# A nanobody against p53 and DNA damage-regulated protein 1

The surface covered by this nanobody, on p53 and DNA damage-regulated protein 1 from Anthozoa, combined helices bearing both polar and hydrophobic side chains with neighbouring β-strands. All structures and binding outcomes described here were predicted by computation, and none was measured.

Target sequence: MADRLASQTLQKFAELEELAQEIMEDKQQIVELDRQRNTNREALRMLKKEDKSGNNGASSSKPWVCFGNMFIKLPNGNVQAMLQQDQKNLDEEVSRLRKELKPKVSKLHELEGLPEVKGFDLTALTKDDLQSLEP

Starting nanobody: QVQLVESGGGLVQPGGSLRLSCAASGFTISNYIMNWYRQVPGQGLEWVTSIDTDGGTYYADSVKGRFTVSRDNPKSTVSLQMNSLKPEDTGVYYCMAPLGGSIFVAHWGQGTQVTVSS

Predicted structure:
Amino acid sequence: MADRLASQTLQKFAELEELAQEIMEDKQQIVELDRQRNTNREALRMLKKEDKSGNNGASSSKPWVCFGNMFIKLPNGNVQAMLQQDQKNLDEEVSRLRKELKPKVSKLHELEGLPEVKGFDLTALTKDDLQSLEP
Amino acid sequence: QVQLVESGGGLVQPGGSLRLSCAASGFTISNYIMNWYRQVPGQGLEWVTSIDTDGGTYYADSVKGRFTVSRDNPKSTVSLQMNSLKPEDTGVYYCMAPLGGSIFVAHWGQGTQVTVSS
Repeated sequence: MADRLASQTLQKFAELEELAQEIMEDKQQIVELDRQRNTNREALRMLKKEDKSGNNGASSSKPWVCFGNMFIKLPNGNVQAMLQQDQKNLDEEVSRLRKELKPKVSKLHELEGLPEVKGFDLTALTKDDLQSLEP
Repeated sequence: QVQLVESGGGLVQPGGSLRLSCAASGFTISNYIMNWYRQVPGQGLEWVTSIDTDGGTYYADSVKGRFTVSRDNPKSTVSLQMNSLKPEDTGVYYCMAPLGGSIFVAHWGQGTQVTVSS
């Protein structure tokens, strides 16, 4: 009887730790994807200004696009389309992660409320951290 | 808006030192790897150094041990300390930010001239 209660308690702590790890990994991924979204937005803004700034004989600007260690000049309109598609892909991935994260956070709070785990110092996301993840 | 402005170039004797600065505006430099390139007379652009978002630094073999790149994100600046300068370091030095997420567009500053001559 006592051995089974101890085993159940250890199993709940293992479940809680694994879930917390998943949440932290998802949060870190969202932060990384948000960085990419922001840099895409800034690149698009720059390219749109270059299109509008065509002076004296219409700018046919070909921005330099980085591929690893190489720079390739591509038509501005093509680069804008590529960045816009990438932005849509990033938006979808962030949305997917946020939707999947909510039930994980709810489950974590449920596990933290169980008598077996109360009173232990556990690392968990704060409410402020969770608010930063909402759309 | 997005703007990179280099400064600190000049004429220096071989063995001397210079400190270049790149002031960024219109974007948050903490999100970007920041780069220095140089254009040597009669040659194309040469990568000199990079500093990533976590502060990791990378150098071309020709400058390793002599140049030090640093960033000050709150001040939106990147600096390049150049020591033990050689005549072959002469050129126009450009700051560059690769904007974008998966596809990067190189945004360049106007450049600052460094001349190493006796």

Residues are numbered sequentially along each chain, not by an antibody scheme. Each round mutated the current lead, initially the starting nanobody.

## Round 1: N31M and Y32Q

In the binder's CDR1, Asn31 grazed target Arg35 and Thr39, while Tyr32 lay against Thr39 and Glu42 and hydrogen-bonded to the latter. Mutation to methionine and glutamine reduced predicted binding. No reliable pose emerged, and the two effects could not be separated.

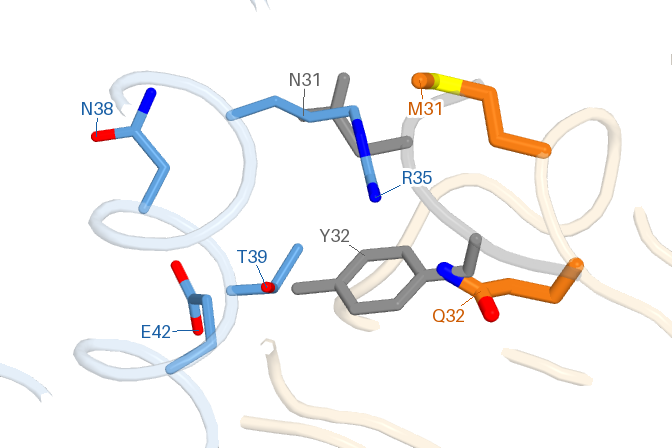
N31M and Y32Q near target Arg35, Thr39 and Glu42, with old side chains gray, new ones orange and target residues blue. Dashes in these pictures mark polar contacts in a single prediction; only those that persist from model to model count as bonds in the text.

## Round 2: N31Y and F104W

Asn31, lightly touching target Arg35 and Thr39, became tyrosine. CDR3's Phe104, which rested on target Cys66 and paired with its backbone, became tryptophan. The modelled interaction got weaker. The pose was uncertain, and added bulk at either site may have been responsible.

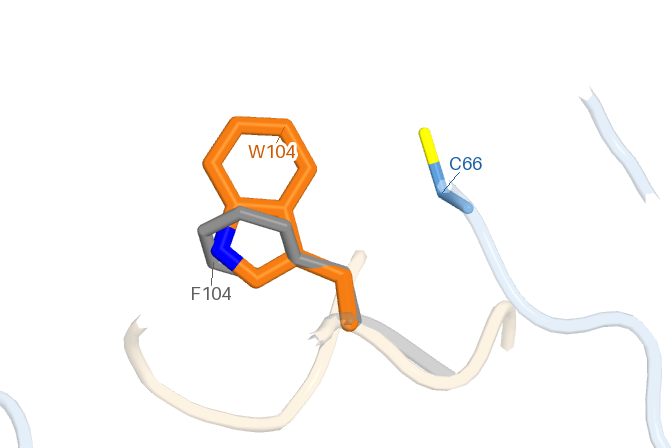
F104W beside target Cys66.

## Round 3: Y32N

Asparagine replaced the CDR1 tyrosine lying against target Thr39 and Glu42. Predicted binding was greatly improved, and the variant became the current lead.

Asn32 hydrogen-bonded to Thr39, binder Thr28 gained a hydrogen bond to Glu42, and the backbone of binder Asn31 bonded to target Arg35. Removing the ring probably let the loop settle against this polar stretch of helix.

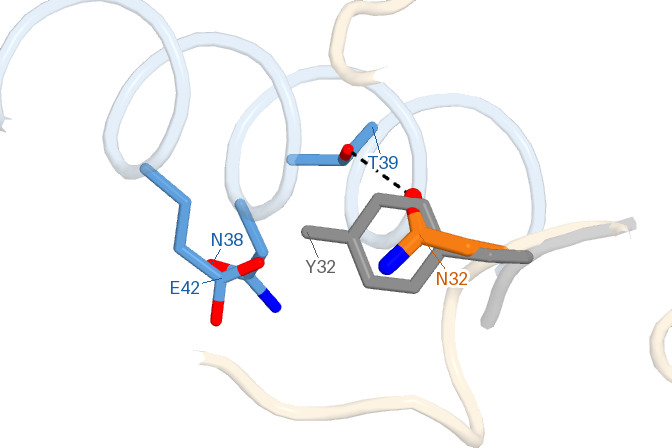
Y32N with target Asn38, Thr39 and Glu42.

## Round 4: S102R

Ser102 in CDR3 hydrogen-bonded to target Asp86 through both backbone and side chain. With arginine there, the nanobody was predicted to bind far worse. No dependable pose was found. Despite its complementary charge, arginine apparently could not replace serine's short-range bonds in this background.

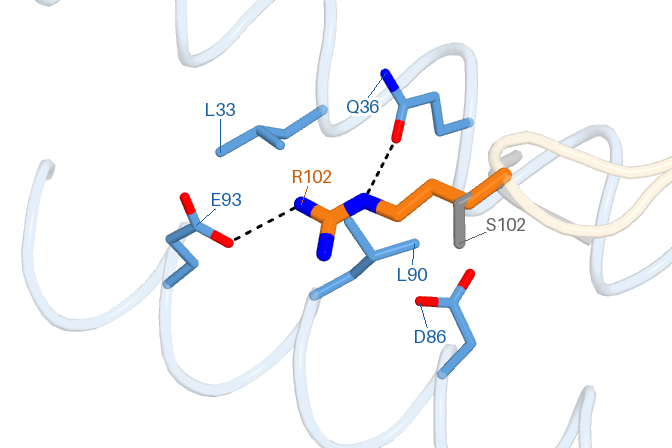
S102R among target Gln36, Asp86, Leu90 and Glu93.

## Round 5: F104H

Phe104, the CDR3 partner of target Cys66, was mutated to histidine. The variant underperformed badly in silico and could not be placed reliably. A smaller, more polar ring may have given the strand pairing less support in this version of the loop.

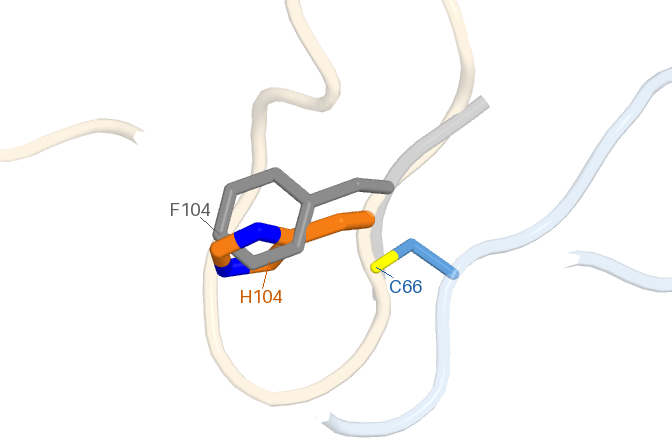
F104H beside target Cys66.

## Round 6: N31F

Phenylalanine replaced Asn31, which now leaned on target Arg35 and bonded to it through the backbone. The modelled interaction got much weaker, leaving the pose unresolved. Large, less polar residues may suit this position poorly, which would also fit rounds 1 and 2.

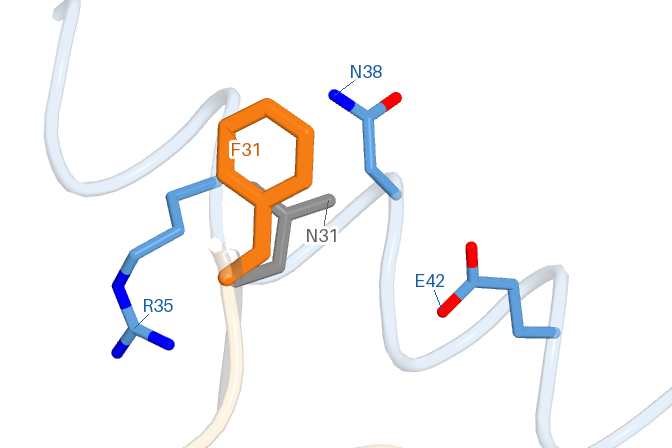
N31F laid onto the earlier design's pose, near target Arg35, Asn38 and Glu42.

## Round 7: N32Y and P98L

Asn32, hydrogen-bonded to target Thr39, reverted to tyrosine, and CDR3's Pro98, just brushing target Cys66, became leucine. Predicted binding was sharply reduced, with no trustworthy pose. The reversion presumably undid the gain of round 3, although losing proline's rigidity may also have mattered.

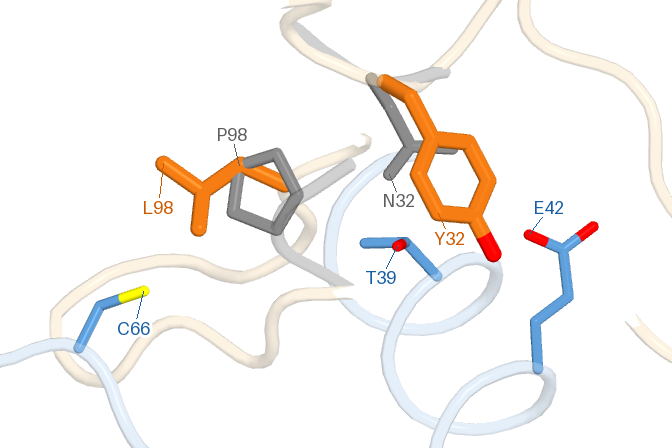
N32Y and P98L laid onto the earlier design's pose, with target Thr39, Glu42 and Cys66.

## Round 8: N32Q

This mutation kept the amide with which Asn32 bonded to target Thr39 but lengthened the side chain by one methylene. The variant was predicted to bind much worse. Its contacts were uncertain, but the result suggested that reach mattered here as well as polarity.

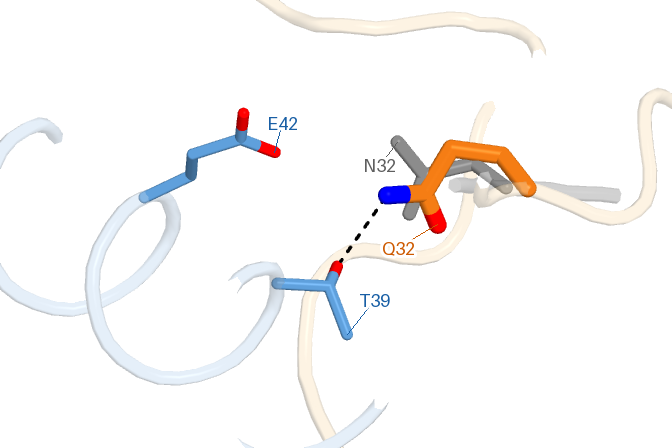
N32Q with target Thr39 and Glu42.

## Round 9: V105F

Val105 in CDR3, nestled against target Met46 and Leu47, became phenylalanine. The modelled interaction got far weaker, and no convincing complex formed. Although hydrophobic, the ring was probably too large for the space valine occupied.

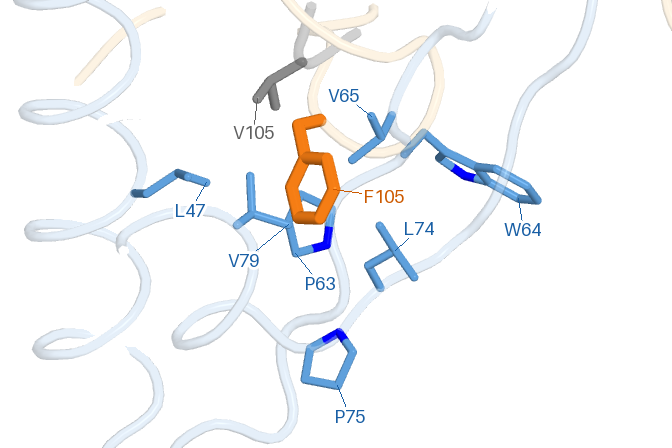
V105F laid onto the earlier design's pose, among target Leu47, Pro63, Trp64, Val65 and Val79.

## Round 10: G101R and I103L

In CDR3, the Gly101 backbone bonded to target Asn40, and Ile103 sat against target Met82 and Leu83. Substituting arginine and leucine greatly reduced predicted binding. With no reliable pose, crowding at position 101 and altered branching at 103 both remained plausible causes.

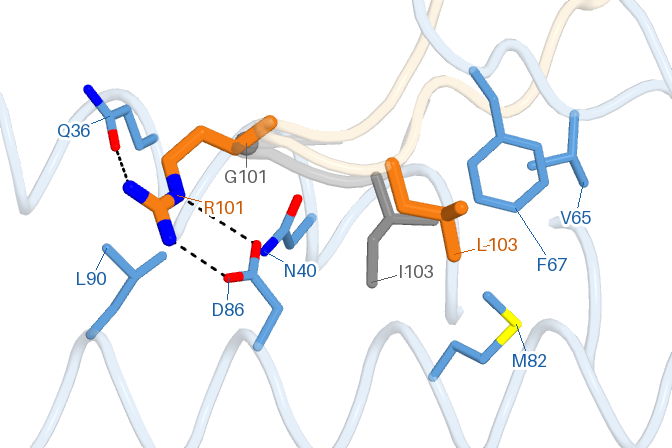
G101R and I103L with target Gln36, Asn40, Met82 and Asp86.

## Round 11: S102R and F104H

The mutations of rounds 4 and 5 came together, replacing the serine bonded to target Asp86 and the phenylalanine on target Cys66. The double mutant outperformed the current lead in silico and succeeded it, with Y32N retained.

His104 preserved the packing and backbone pairing with Cys66, Arg102 only skimmed target Gln36, Asn40 and Asp86, and binder Ala106 gained packing against target Trp64. These contacts did not explain why individually damaging mutations helped together, though a joint adjustment of the loop was possible.

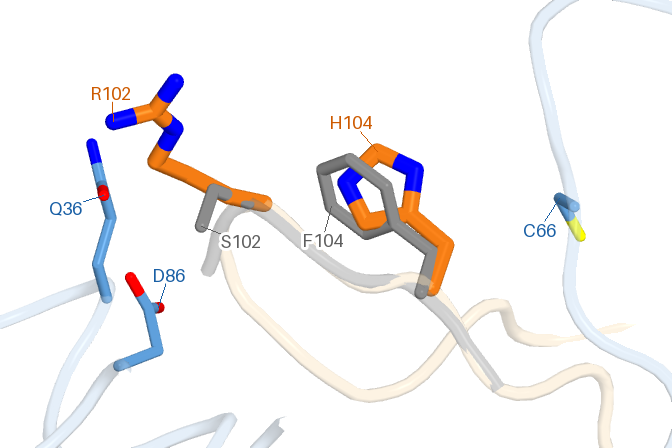
S102R and F104H with target Gln36, Cys66 and Asp86.

## Round 12: G100R and A106V

CDR3's Gly100, bonded through its backbone to target Thr39, became arginine. Ala106, which paired with the backbone of target Trp64 and touched both Trp64 and Phe71, became valine. The nanobody was predicted to bind far worse and had no settled pose. Either site may have lacked room for a larger side chain.

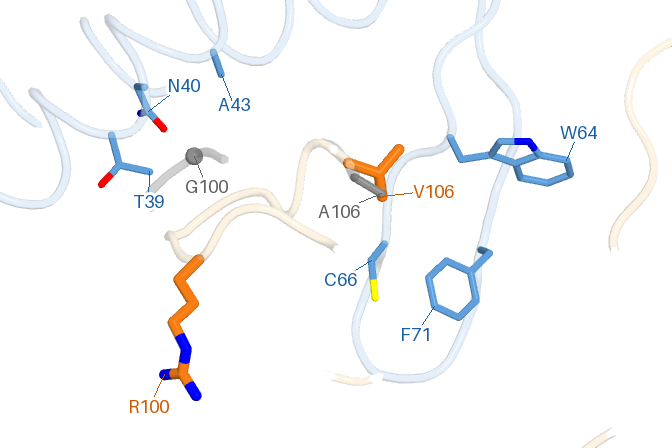
G100R and A106V with target Thr39, Asn40, Trp64 and Phe71.

## Round 13: F27I and R102F

Isoleucine replaced CDR1's Phe27, which lay on target Glu42, and phenylalanine replaced Arg102, loosely touching target Gln36, Asn40 and Asp86. Predicted binding was strongly reduced. No contacts could be assigned with confidence. Lost packing at 27 or a nonpolar ring among polar neighbours at 102 could have contributed.

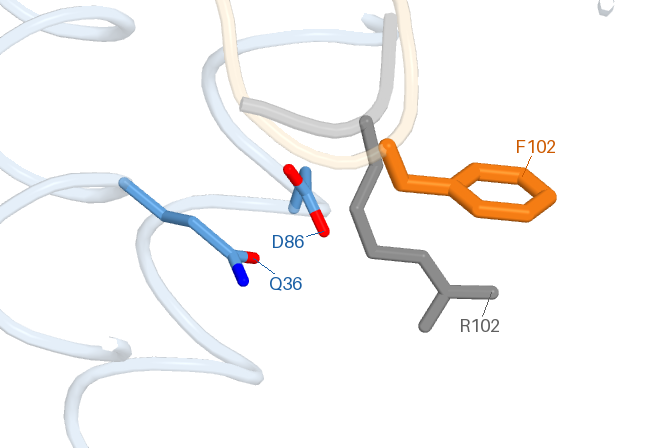
R102F near target Gln36 and Asp86.

## Round 14: I33E and D54G

Neither Ile33 in CDR1 nor Asp54 in CDR2 had a persistent contact with the target. With glutamate and glycine in their places, the modelled interaction got stronger, and both mutations entered the current lead.

The new residues also lacked stable contacts, so direct interactions did not explain the gain. Either might have acted through loop shape or charge distribution.

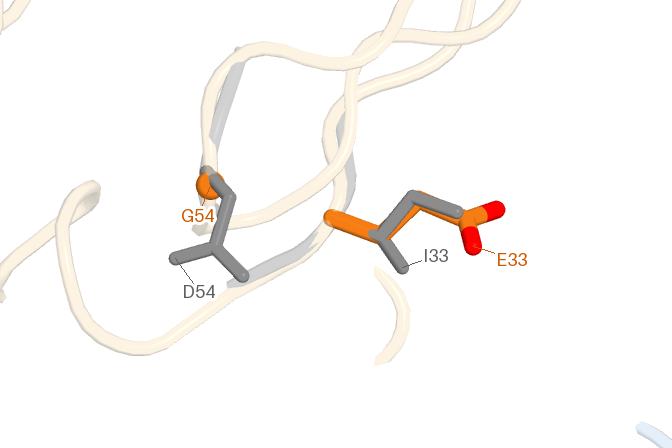
I33E and D54G, with no target residue close enough to be drawn.

## Round 15: F27L and G100P

Phe27, resting on target Glu42, became leucine, and Gly100, backbone-bonded to target Thr39, became proline. The variant underperformed severely in silico, without a credible pose. Proline restricts the backbone and lacks an amide hydrogen, so it may have disrupted CDR3, but the loss of the Phe27 ring could also have counted.

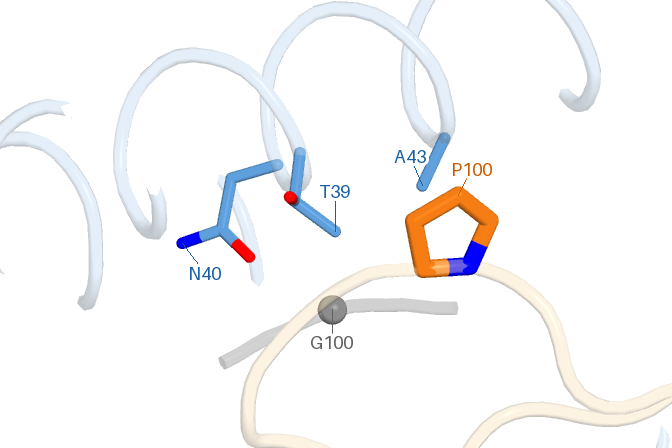
G100P near target Thr39, Asn40 and Ala43.

## Round 16: A106D

Aspartate replaced Ala106, which was backbone-paired with target Trp64 and tucked against Trp64 and Phe71. The modelled interaction got much weaker.

Asp106 only grazed those residues. Binder Tyr37 and Met96 lost their packing on Phe71, as did binder Arg102 on target Asp86. The cost of burying a carboxylate against an aromatic patch probably loosened the wider interface.

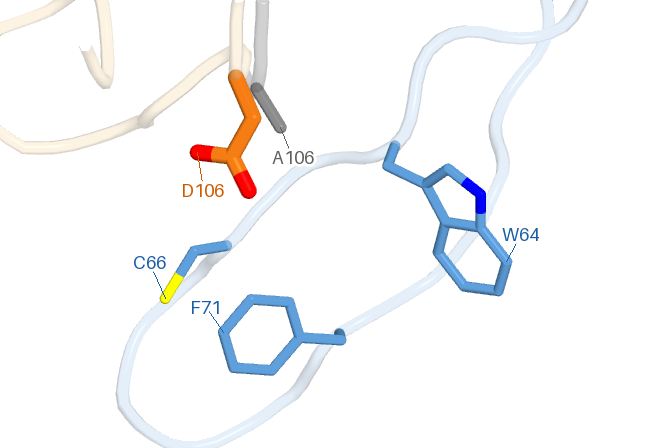
A106D with target Trp64, Cys66 and Phe71.

## The best design

The round 14 design, carrying Y32N, I33E, D54G, S102R and F104H, was the best overall and was predicted to bind far better than the start. In its confidently modelled interface, Arg102 hydrogen-bonded to target Gln36 and formed salt bridges with Asp86 and Glu93, while binder Thr53 met target Arg35.

Final sequence: QVQLVESGGGLVQPGGSLRLSCAASGFTISNNEMNWYRQVPGQGLEWVTSIDTGGGTYYADSVKGRFTVSRDNPKSTVSLQMNSLKPEDTGVYYCMAPLGGRIHVAHWGQGTQVTVSS

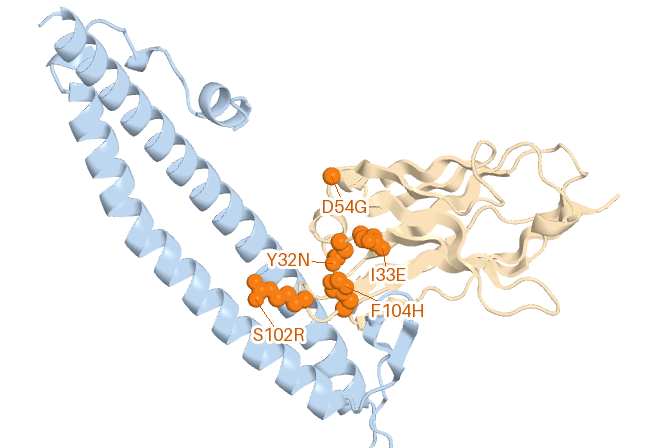
The final complex, with the target pale blue, the binder pale orange and side chains that differ from the start as orange spheres.

## What the target wants from a binder

Along the target's polar helix face, from Arg35 to Glu42, the predictions favored a short amide at binder position 32 over tyrosine or glutamine. They also favored keeping Asn31, with Thr28 bonding to Glu42. Binder Phe27, Gly100 and Gly101 appeared worth keeping, though they were changed only in double mutants.

The hydrophobic surface was best matched in the models by aliphatic CDR3 residues: Leu99 on target Ala43 and Met46, Ile103 on Met82 and Leu83, and Val105 on Met46 and Leu47. The binder backbone at 104 and 106 paired with target Cys66 and Trp64, while binder Tyr37, Met96, Ala106 and Trp108 gathered around target Phe71. Aromatic bulk at 105 and negative charge at 106 were strongly disfavored.

Near target Asp86 and Glu93, the predictions favored binder Arg102, but only together with His104. Those mutations were best treated as a pair, since either alone greatly reduced predicted binding.